Q: What is the target, and where does the binder sit?

A: The target is a phage head closure protein from Clostridium, or possibly one domain of it. The binder, an antibody Fv, is modelled against strands and loops that mix aromatic and charged side chains. All structures and binding outcomes here are computed rather than measured.

Q: Here is the target: MKYEIGQFRTTIHIFKKKMITNSMGIQVAKYEKIYSIKAGLITSSIREKEVTLANSNKELTLIKLACRNKEDVTDKDYIFFNDKAYNIRNIQREFNNPCMELLCEEVVE

And here is the starting design: VH: QVQLVQSGAEVKKPGASVKVSCKAFGYTFTDYYIHWVRQAPGQGLEWVGWIRPKSGETNYAQKFQGRVTMTRDTSISTAYMELSRLRSDDTAVYYCARASVGLSLLDIWGQGTMVTVSS VL: DIQMTQSPSSVSASVGDRVTIACRASESISEYLNWYQQRPGKAPQLLIYAADILRSGVPSRFSGSGSGTDFTLTINSLQPEDFATYYCQQSYRDLSTFGGGTKLEIK

The two are predicted to dock like this:
Amino acid sequence: MKYEIGQFRTTIHIFKKKMITNSMGIQVAKYEKIYSIKAGLITSSIREKEVTLANSNKELTLIKLACRNKEDVTDKDYIFFNDKAYNIRNIQREFNNPCMELLCEEVVE
Amino acid sequence: QVQLVQSGAEVKKPGASVKVSCKAFGYTFTDYYIHWVRQAPGQGLEWVGWIRPKSGETNYAQKFQGRVTMTRDTSISTAYMELSRLRSDDTAVYYCARASVGLSLLDIWGQGTMVTVSS
Amino acid sequence: DIQMTQSPSSVSASVGDRVTIACRASESISEYLNWYQQRPGKAPQLLIYAADILRSGVPSRFSGSGSGTDFTLTINSLQPEDFATYYCQQSYRDLSTFGGGTKLEIK
Repeated sequence: MKYEIGQFRTTIHIFKKKMITNSMGIQVAKYEKIYSIKAGLITSSIREKEVTLANSNKELTLIKLACRNKEDVTDKDYIFFNDKAYNIRNIQREFNNPCMELLCEEVVE
Repeated sequence: QVQLVQSGAEVKKPGASVKVSCKAFGYTFTDYYIHWVRQAPGQGLEWVGWIRPKSGETNYAQKFQGRVTMTRDTSISTAYMELSRLRSDDTAVYYCARASVGLSLLDIWGQGTMVTVSS
Repeated sequence: DIQMTQSPSSVSASVGDRVTIACRASESISEYLNWYQQRPGKAPQLLIYAADILRSGVPSRFSGSGSGTDFTLTINSLQPEDFATYYCQQSYRDLSTFGGGTKLEIK
């Protein structure tokens, strides 16, 4: 993975899921920001995805991002980009490579 | 375009009820929570509660427990807030707002509905 | 409930000034602090979330900082359109609360 100077112009935010106890004593998920970094948008597309429970299709944004490698980022983490949340579906890394690629899918409830 | 459109201004007498509607446009209504926030004239913002349109689940601020009911009709993408046993200090602009996915940020607001309670 | 205290309640400043508004939570809310701008006669608009992330389209003269209990909103080089009331909001607990607001008046 090779990238030119200036390709990383967009700020993305990486969040980890944390469990906290609410006022009712129930564990709920909250997202804690762990990084705010510059990324390059490699691809952006819209596709229909069958929603299993409803047997229906939704239009989802898929993006591929390139950024500096962060070893503690996993496919359980979330990306915020342009005020939208994305699941990390795949992370492409090479040993000691300065960059990683993130394949991300828009979160729907 | 994504927007929330609320019902028109209401004038009520003490002891009555009011029901404010909030219709969603330009997005899938059942994918986002709806929050209700009110603002008395010259005062700050006060959180009333939220509804999850997908399930109908609600959560209300303690101050409004027993007087507020939030509902929705998913077939017309509309949320409702009903406040009963009105009193003069319920006079306020009532806003609905959409909570963003993931961080629950109030990113889209309705225009507000003025509710005036006077004898 | 988590109490959110804003200070000052109002501030007057000139175009070009730097303005700082404080928000304090009664208990730690980590970074779950949002800022809203409300212009006269309009609905509030989200400005900053997660303490320091600017919403897309918000001018870079706005910035947020803080963690735990103490948070600030800063406007560098104040513009005429920044005349508004600013509210902080905690989103740490399921019972959300707002600060009392800070009215920014432009001289």

How do they meet?

A: With each chain numbered sequentially, heavy Leu103 rests on target Phe15 and Phe80, while light Ala50 and Ile53 also cover Phe15. Light Tyr32 lies against target Lys30 and Tyr31, and light Tyr49 and Ser56 hydrogen-bond to target Asp83. Heavy Asp31, heavy Arg52 and light Asp52 form salt bridges with target Lys58, Glu109 and Lys33, respectively.

Q: Each step builds on the running best. Is the light Y32I variant a stronger binder?

A: No, it is predicted to be weaker. In CDR-L1, Tyr32 packs against target Lys30 and Tyr31 and hydrogen-bonds to the latter's backbone. Isoleucine lacks both ring and hydroxyl, which may matter, but the variant cannot be placed reliably.

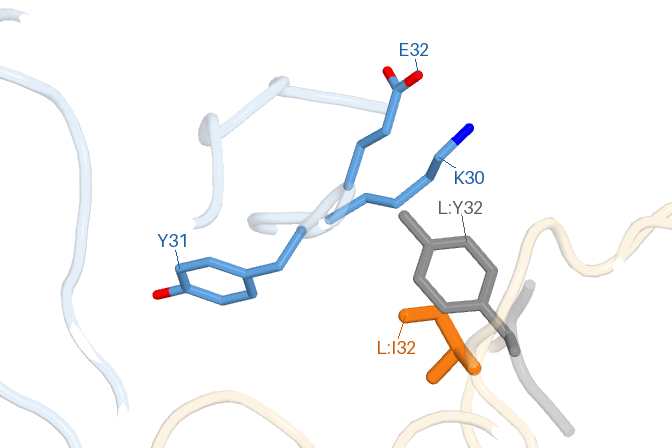
Light Y32I is shown with the old side chain gray, the new one orange, and target Lys30, Tyr31 and Glu32 blue. Only one of the repeated predictions is pictured each time, with dashes for its possible hydrogen bonds; the discussion ignores those that don't recur across predictions.

Q: Estimate whether heavy K54R with light Y32W improves, impairs, or maintains binding.

A: Likely impairs. Heavy Lys54, in CDR-H2, only grazes target Glu109, whereas light Tyr32 has packing and a hydrogen bond to lose. With two replacements and no dependable structure, neither can be singled out.

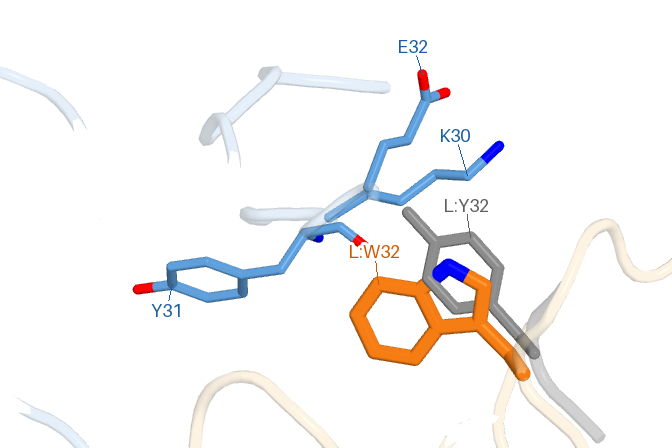
Light Y32W appears beside target Lys30, Tyr31 and Glu32.

Q: Light L54Y: keep or toss, binding-wise?

A: Toss; predicted binding worsens. Leu54 in CDR-L2 hardly reaches target Asp83, and the variant's placement is uncertain, so the contacts offer no explanation.

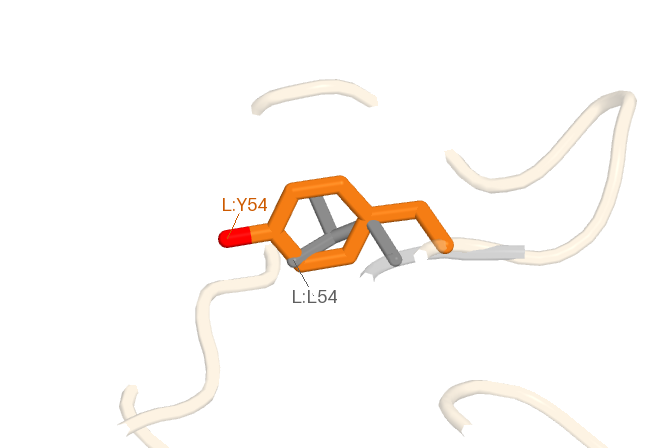
Light L54Y has no target residue near enough to draw.

Q: Does heavy R52K disrupt association with the target?

A: No, modelled association is about the same. Arg52 in CDR-H2 leans on target Glu109 and forms a salt bridge with it. Lysine keeps the charge but holds no steady contact, suggesting that this bridge is dispensable here. The start remains the running best.

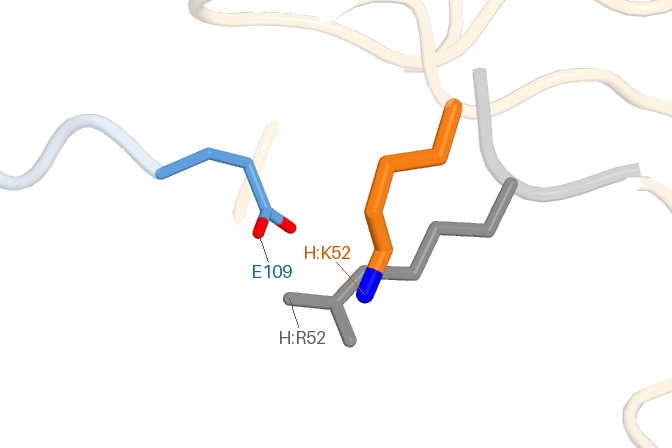
Heavy R52K is drawn with target Glu109.

Q: Is the heavy G102P variant a stronger binder?

A: Yes, it is predicted to be far stronger. Gly102 in CDR-H3 only brushes target Tyr31 and Phe80, while proline packs against both. Its ring adds nonpolar surface and restricts the backbone, which plausibly outweighs two lost contacts: heavy Val101 with target Val107, and light Tyr92 with target Ile20. This becomes the running best.

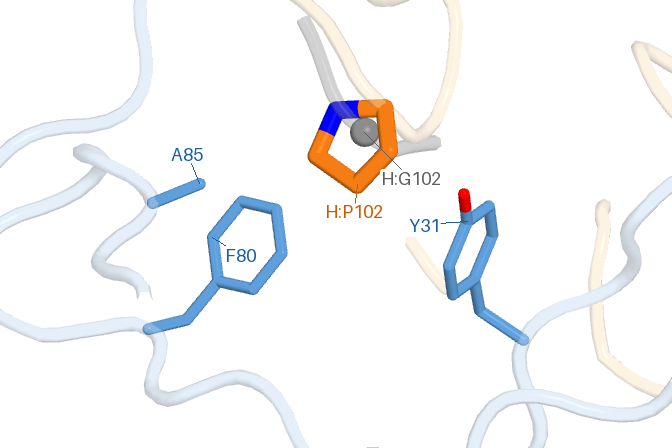
Heavy G102P is shown with target Tyr31, Phe80 and Ala85.

Q: Would you expect heavy K54Y to improve, impair, or maintain binding?

A: It likely impairs it. In the running best, Lys54 now forms a salt bridge with target Glu109. Tyrosine merely skims that residue and target Leu53, apparently too little to repay the lost charge pairing.

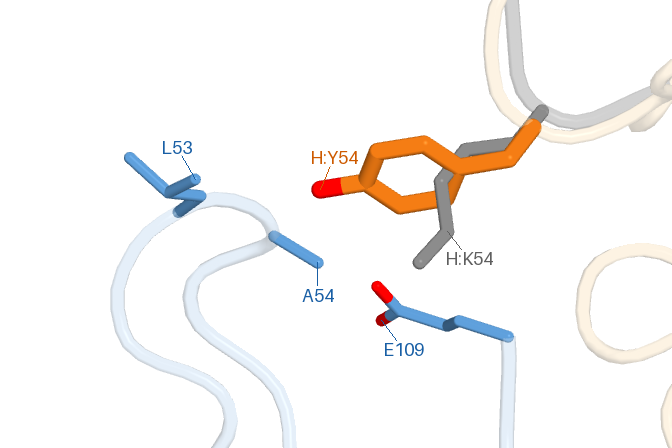
Heavy K54Y appears with target Leu53, Ala54 and Glu109.

Q: Light Y49K: keep or toss?

A: Toss; computed binding worsens greatly. This framework tyrosine packs against target Phe80 and Asp83 and hydrogen-bonds to Asp83. Lysine finds no lasting contact, despite a charge that could complement the aspartate. The binder shifts, heavy Pro102 leaves target Phe80, and light Ser56 loses a hydrogen bond to target Asp83. The tyrosine seems to help seat the binder.

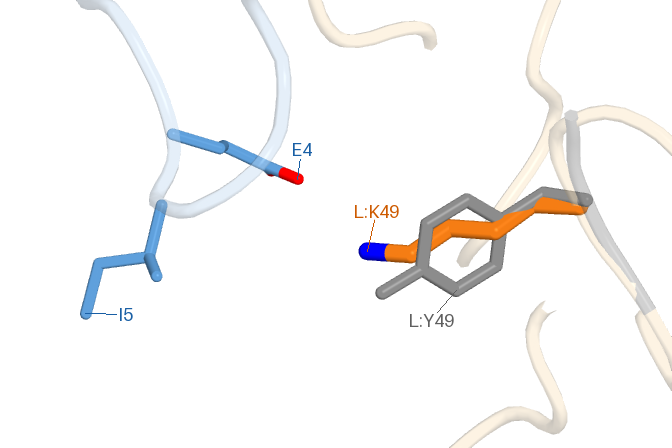
Light Y49K is shown near target Glu4 and Ile5, with the old binder laid onto the new pose.

Q: Does light L95R disrupt association?

A: No, association is predicted to improve, and the replacement joins the running best. Neither leucine nor arginine at this CDR-L3 position touches the target consistently. Heavy Val101 gains packing on target Val108, so the effect may be indirect, but the contacts leave its cause unclear.

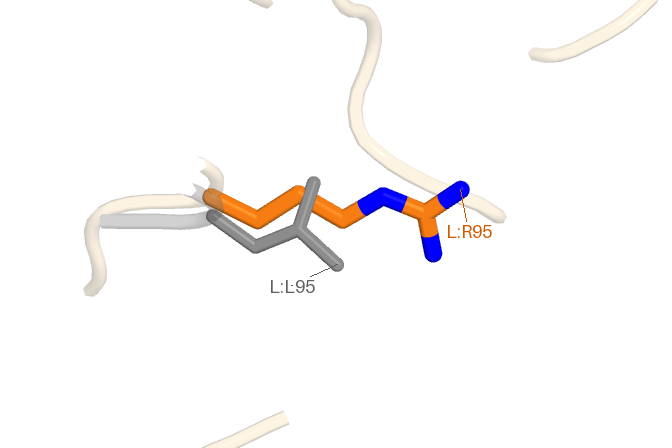
Light L95R is shown with no target residue in drawing range.

Q: Is the light R55H variant a stronger binder?

A: No, it is expected to be weaker. Arg55 in CDR-L2 only grazes target Asp83. Histidine packs against it and adds a hydrogen bond, and the backbone of light Ala50 gains another to target Lys33. Those gains do not explain the result; losing positive charge near the aspartate might.

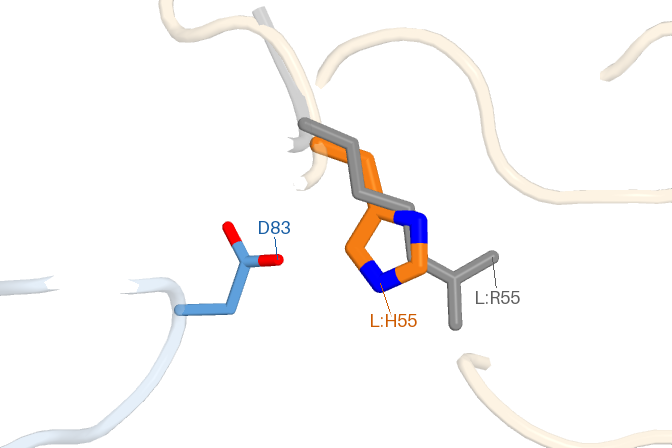
Light R55H is drawn beside target Asp83.

Q: Estimate the effect of light Y32V on binding.

A: It likely impairs binding severely. Tyrosine packs against target Lys30 and hydrogen-bonds to the backbone of target Tyr31. Valine keeps only a glancing touch on Tyr31, being shorter and without a hydroxyl. Heavy Val101 also loses its contact with target Val108.

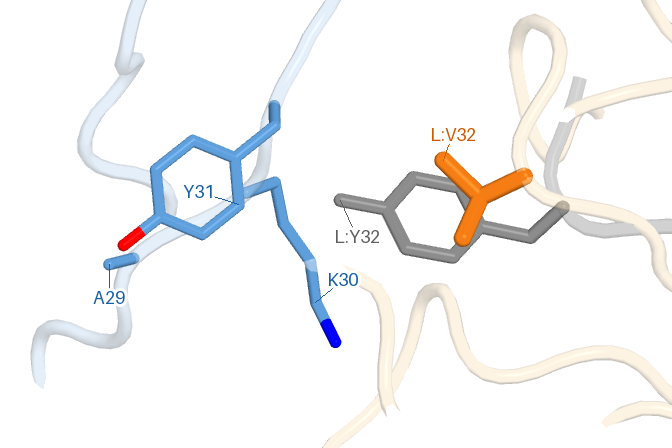
Light Y32V appears with target Ala29, Lys30 and Tyr31.

Q: Light S56D: keep or toss?

A: Toss; modelled binding worsens. The Ser56 side chain, in CDR-L2, hydrogen-bonds to target Asn82 and Asp83. Aspartate rests on Asn82 and retains only the backbone bond to Asp83, whose like charge probably repels it. Heavy Asp31 also loses a backbone hydrogen bond with target Glu109, and heavy Val101 comes off target Val108.

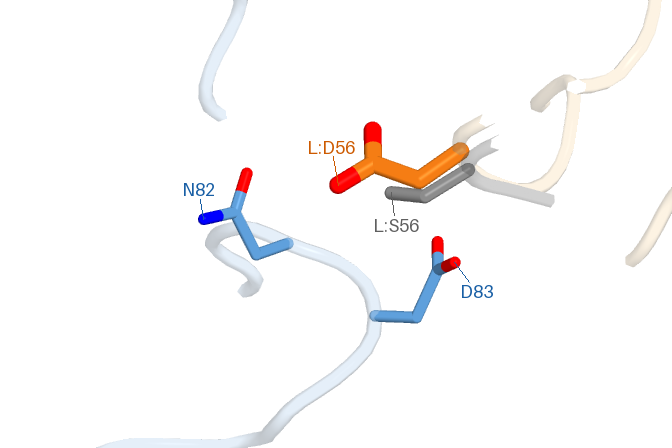
Light S56D is shown beside target Asn82 and Asp83.

Q: Does light R55N disrupt association?

A: Yes, predicted association weakens. Asparagine loses even arginine's faint contact with target Asp83. The binder moves, separating heavy Val101 from target Val108 and breaking the bond from light Ser56 to target Asn82. As with histidine, the missing positive charge may be responsible.

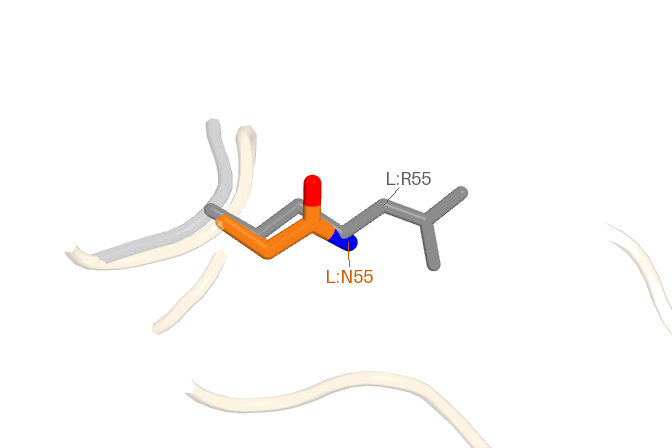
Light R55N is shown with the old binder laid onto the new pose and no target residue close enough to draw.

Q: Is the light Y32D variant a stronger binder?

A: No, it is computed to be weaker. Aspartate forms a salt bridge with target Lys30, but gives up tyrosine's packing there and its hydrogen bond to target Tyr31. Charge pairing appears to be a poor substitute for that fit.

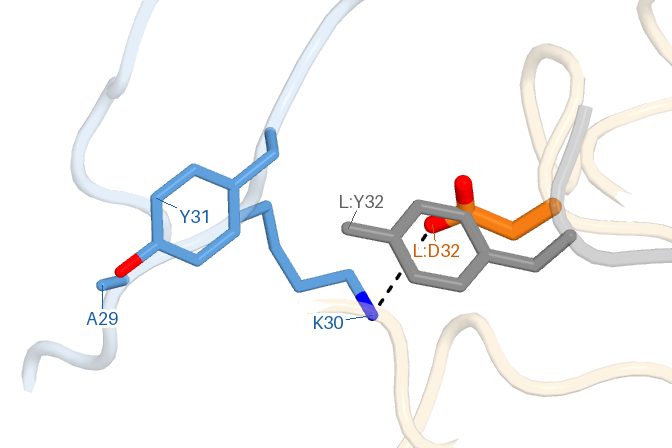
Light Y32D is drawn with target Ala29, Lys30 and Tyr31.

Q: Estimate whether heavy P53I with light R93D improves, impairs, or maintains binding.

A: Likely improves, and both enter the running best. Heavy position 53, in CDR-H2, has no stable target contact before or after. Light Arg93, in CDR-L3, brushes target Lys30, while aspartate makes no lasting contact. Elsewhere, heavy Lys54 gains packing on target Glu109, and target Lys33 gains a salt bridge with light Glu31 and a hydrogen bond with the light Ala50 backbone. Less positive charge near the target's lysines could help, as could a reshaped heavy loop, but the two effects cannot be separated.

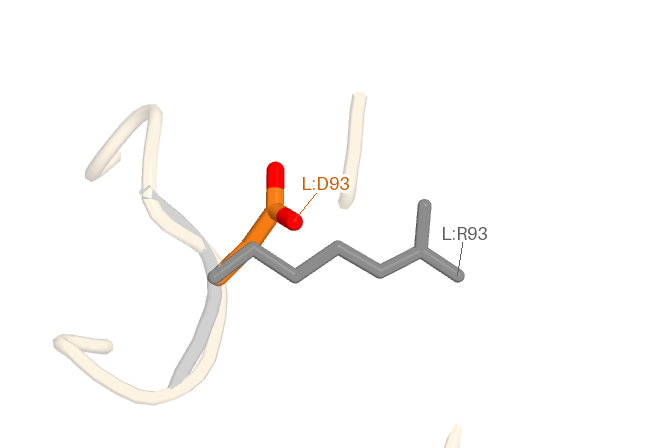
Light R93D appears with no target residue near enough to include.

Q: Light Y92R: keep or toss?

A: Toss; predicted binding worsens sharply. Tyr92 in CDR-L3 packs against target Lys30 and bonds to it through the backbone. Arginine keeps only that bond, and its charge may suit this lysine-rich patch poorly. Target Lys33 loses light Glu31 and Ala50, and target Phe80 loses light Tyr49. New contacts from light Tyr32 to target Tyr31 and from light Ser91 to target Lys30 apparently cannot compensate.

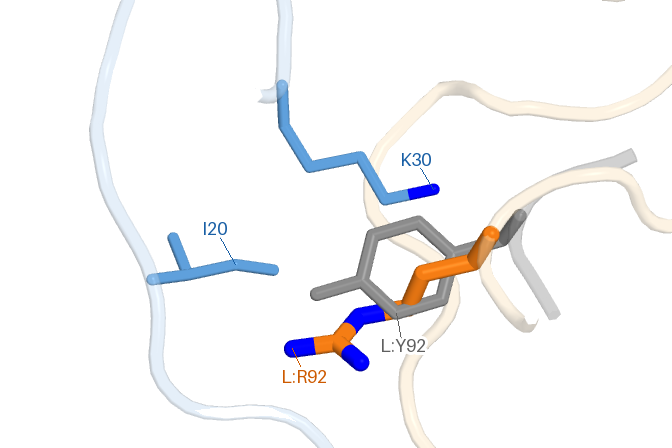
Light Y92R is shown with target Ile20 and Lys30.

Q: Which design is best overall?

A: The one carrying heavy P53I and G102P with light R93D and L95R. It is predicted to bind far better than the start, and its interface is modelled with confidence. Its sequence is: VH: QVQLVQSGAEVKKPGASVKVSCKAFGYTFTDYYIHWVRQAPGQGLEWVGWIRIKSGETNYAQKFQGRVTMTRDTSISTAYMELSRLRSDDTAVYYCARASVPLSLLDIWGQGTMVTVSS VL: DIQMTQSPSSVSASVGDRVTIACRASESISEYLNWYQQRPGKAPQLLIYAADILRSGVPSRFSGSGSGTDFTLTINSLQPEDFATYYCQQSYDDRSTFGGGTKLEIK

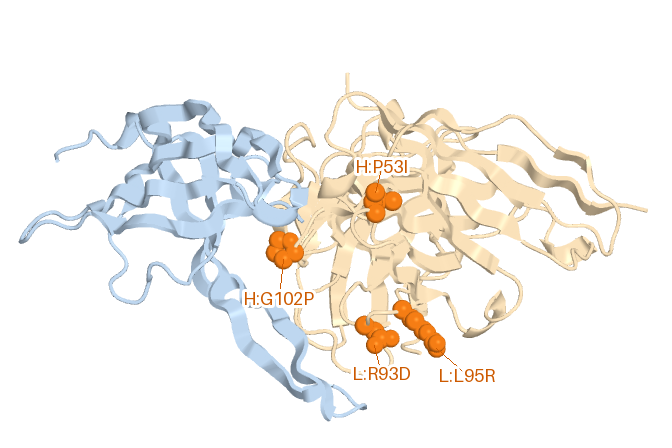
The whole final complex shows the target in pale blue, the binder in pale orange, and side chains that differ from the start as orange spheres.

Q: What does this target want from a binder?

A: The predictions favor nonpolar cover for target Phe15, Tyr31 and Phe80, supplied by heavy Pro102 and Leu103 and light Ala50 and Ile53. They favor tyrosines at light 32, 49 and 92, whose rings can lie against target Lys30 or Phe80, and a small hydrogen-bonding serine at light 56 beside target Asp83.

Around that core, they favor complementary charges: light Glu31 and Asp52 for target Lys33, heavy Asp31 for target Lys58, and heavy Lys54 near target Glu109, with arginine or lysine tolerated at heavy 52. Arginines at light 55 and 95, and heavy Ile53 paired with light Asp93, are preferred despite little direct contact.

They argue against replacing those three tyrosines, even for a salt bridge, against placing an acid beside target Asp83, and against assuming that more contacts always make a better design.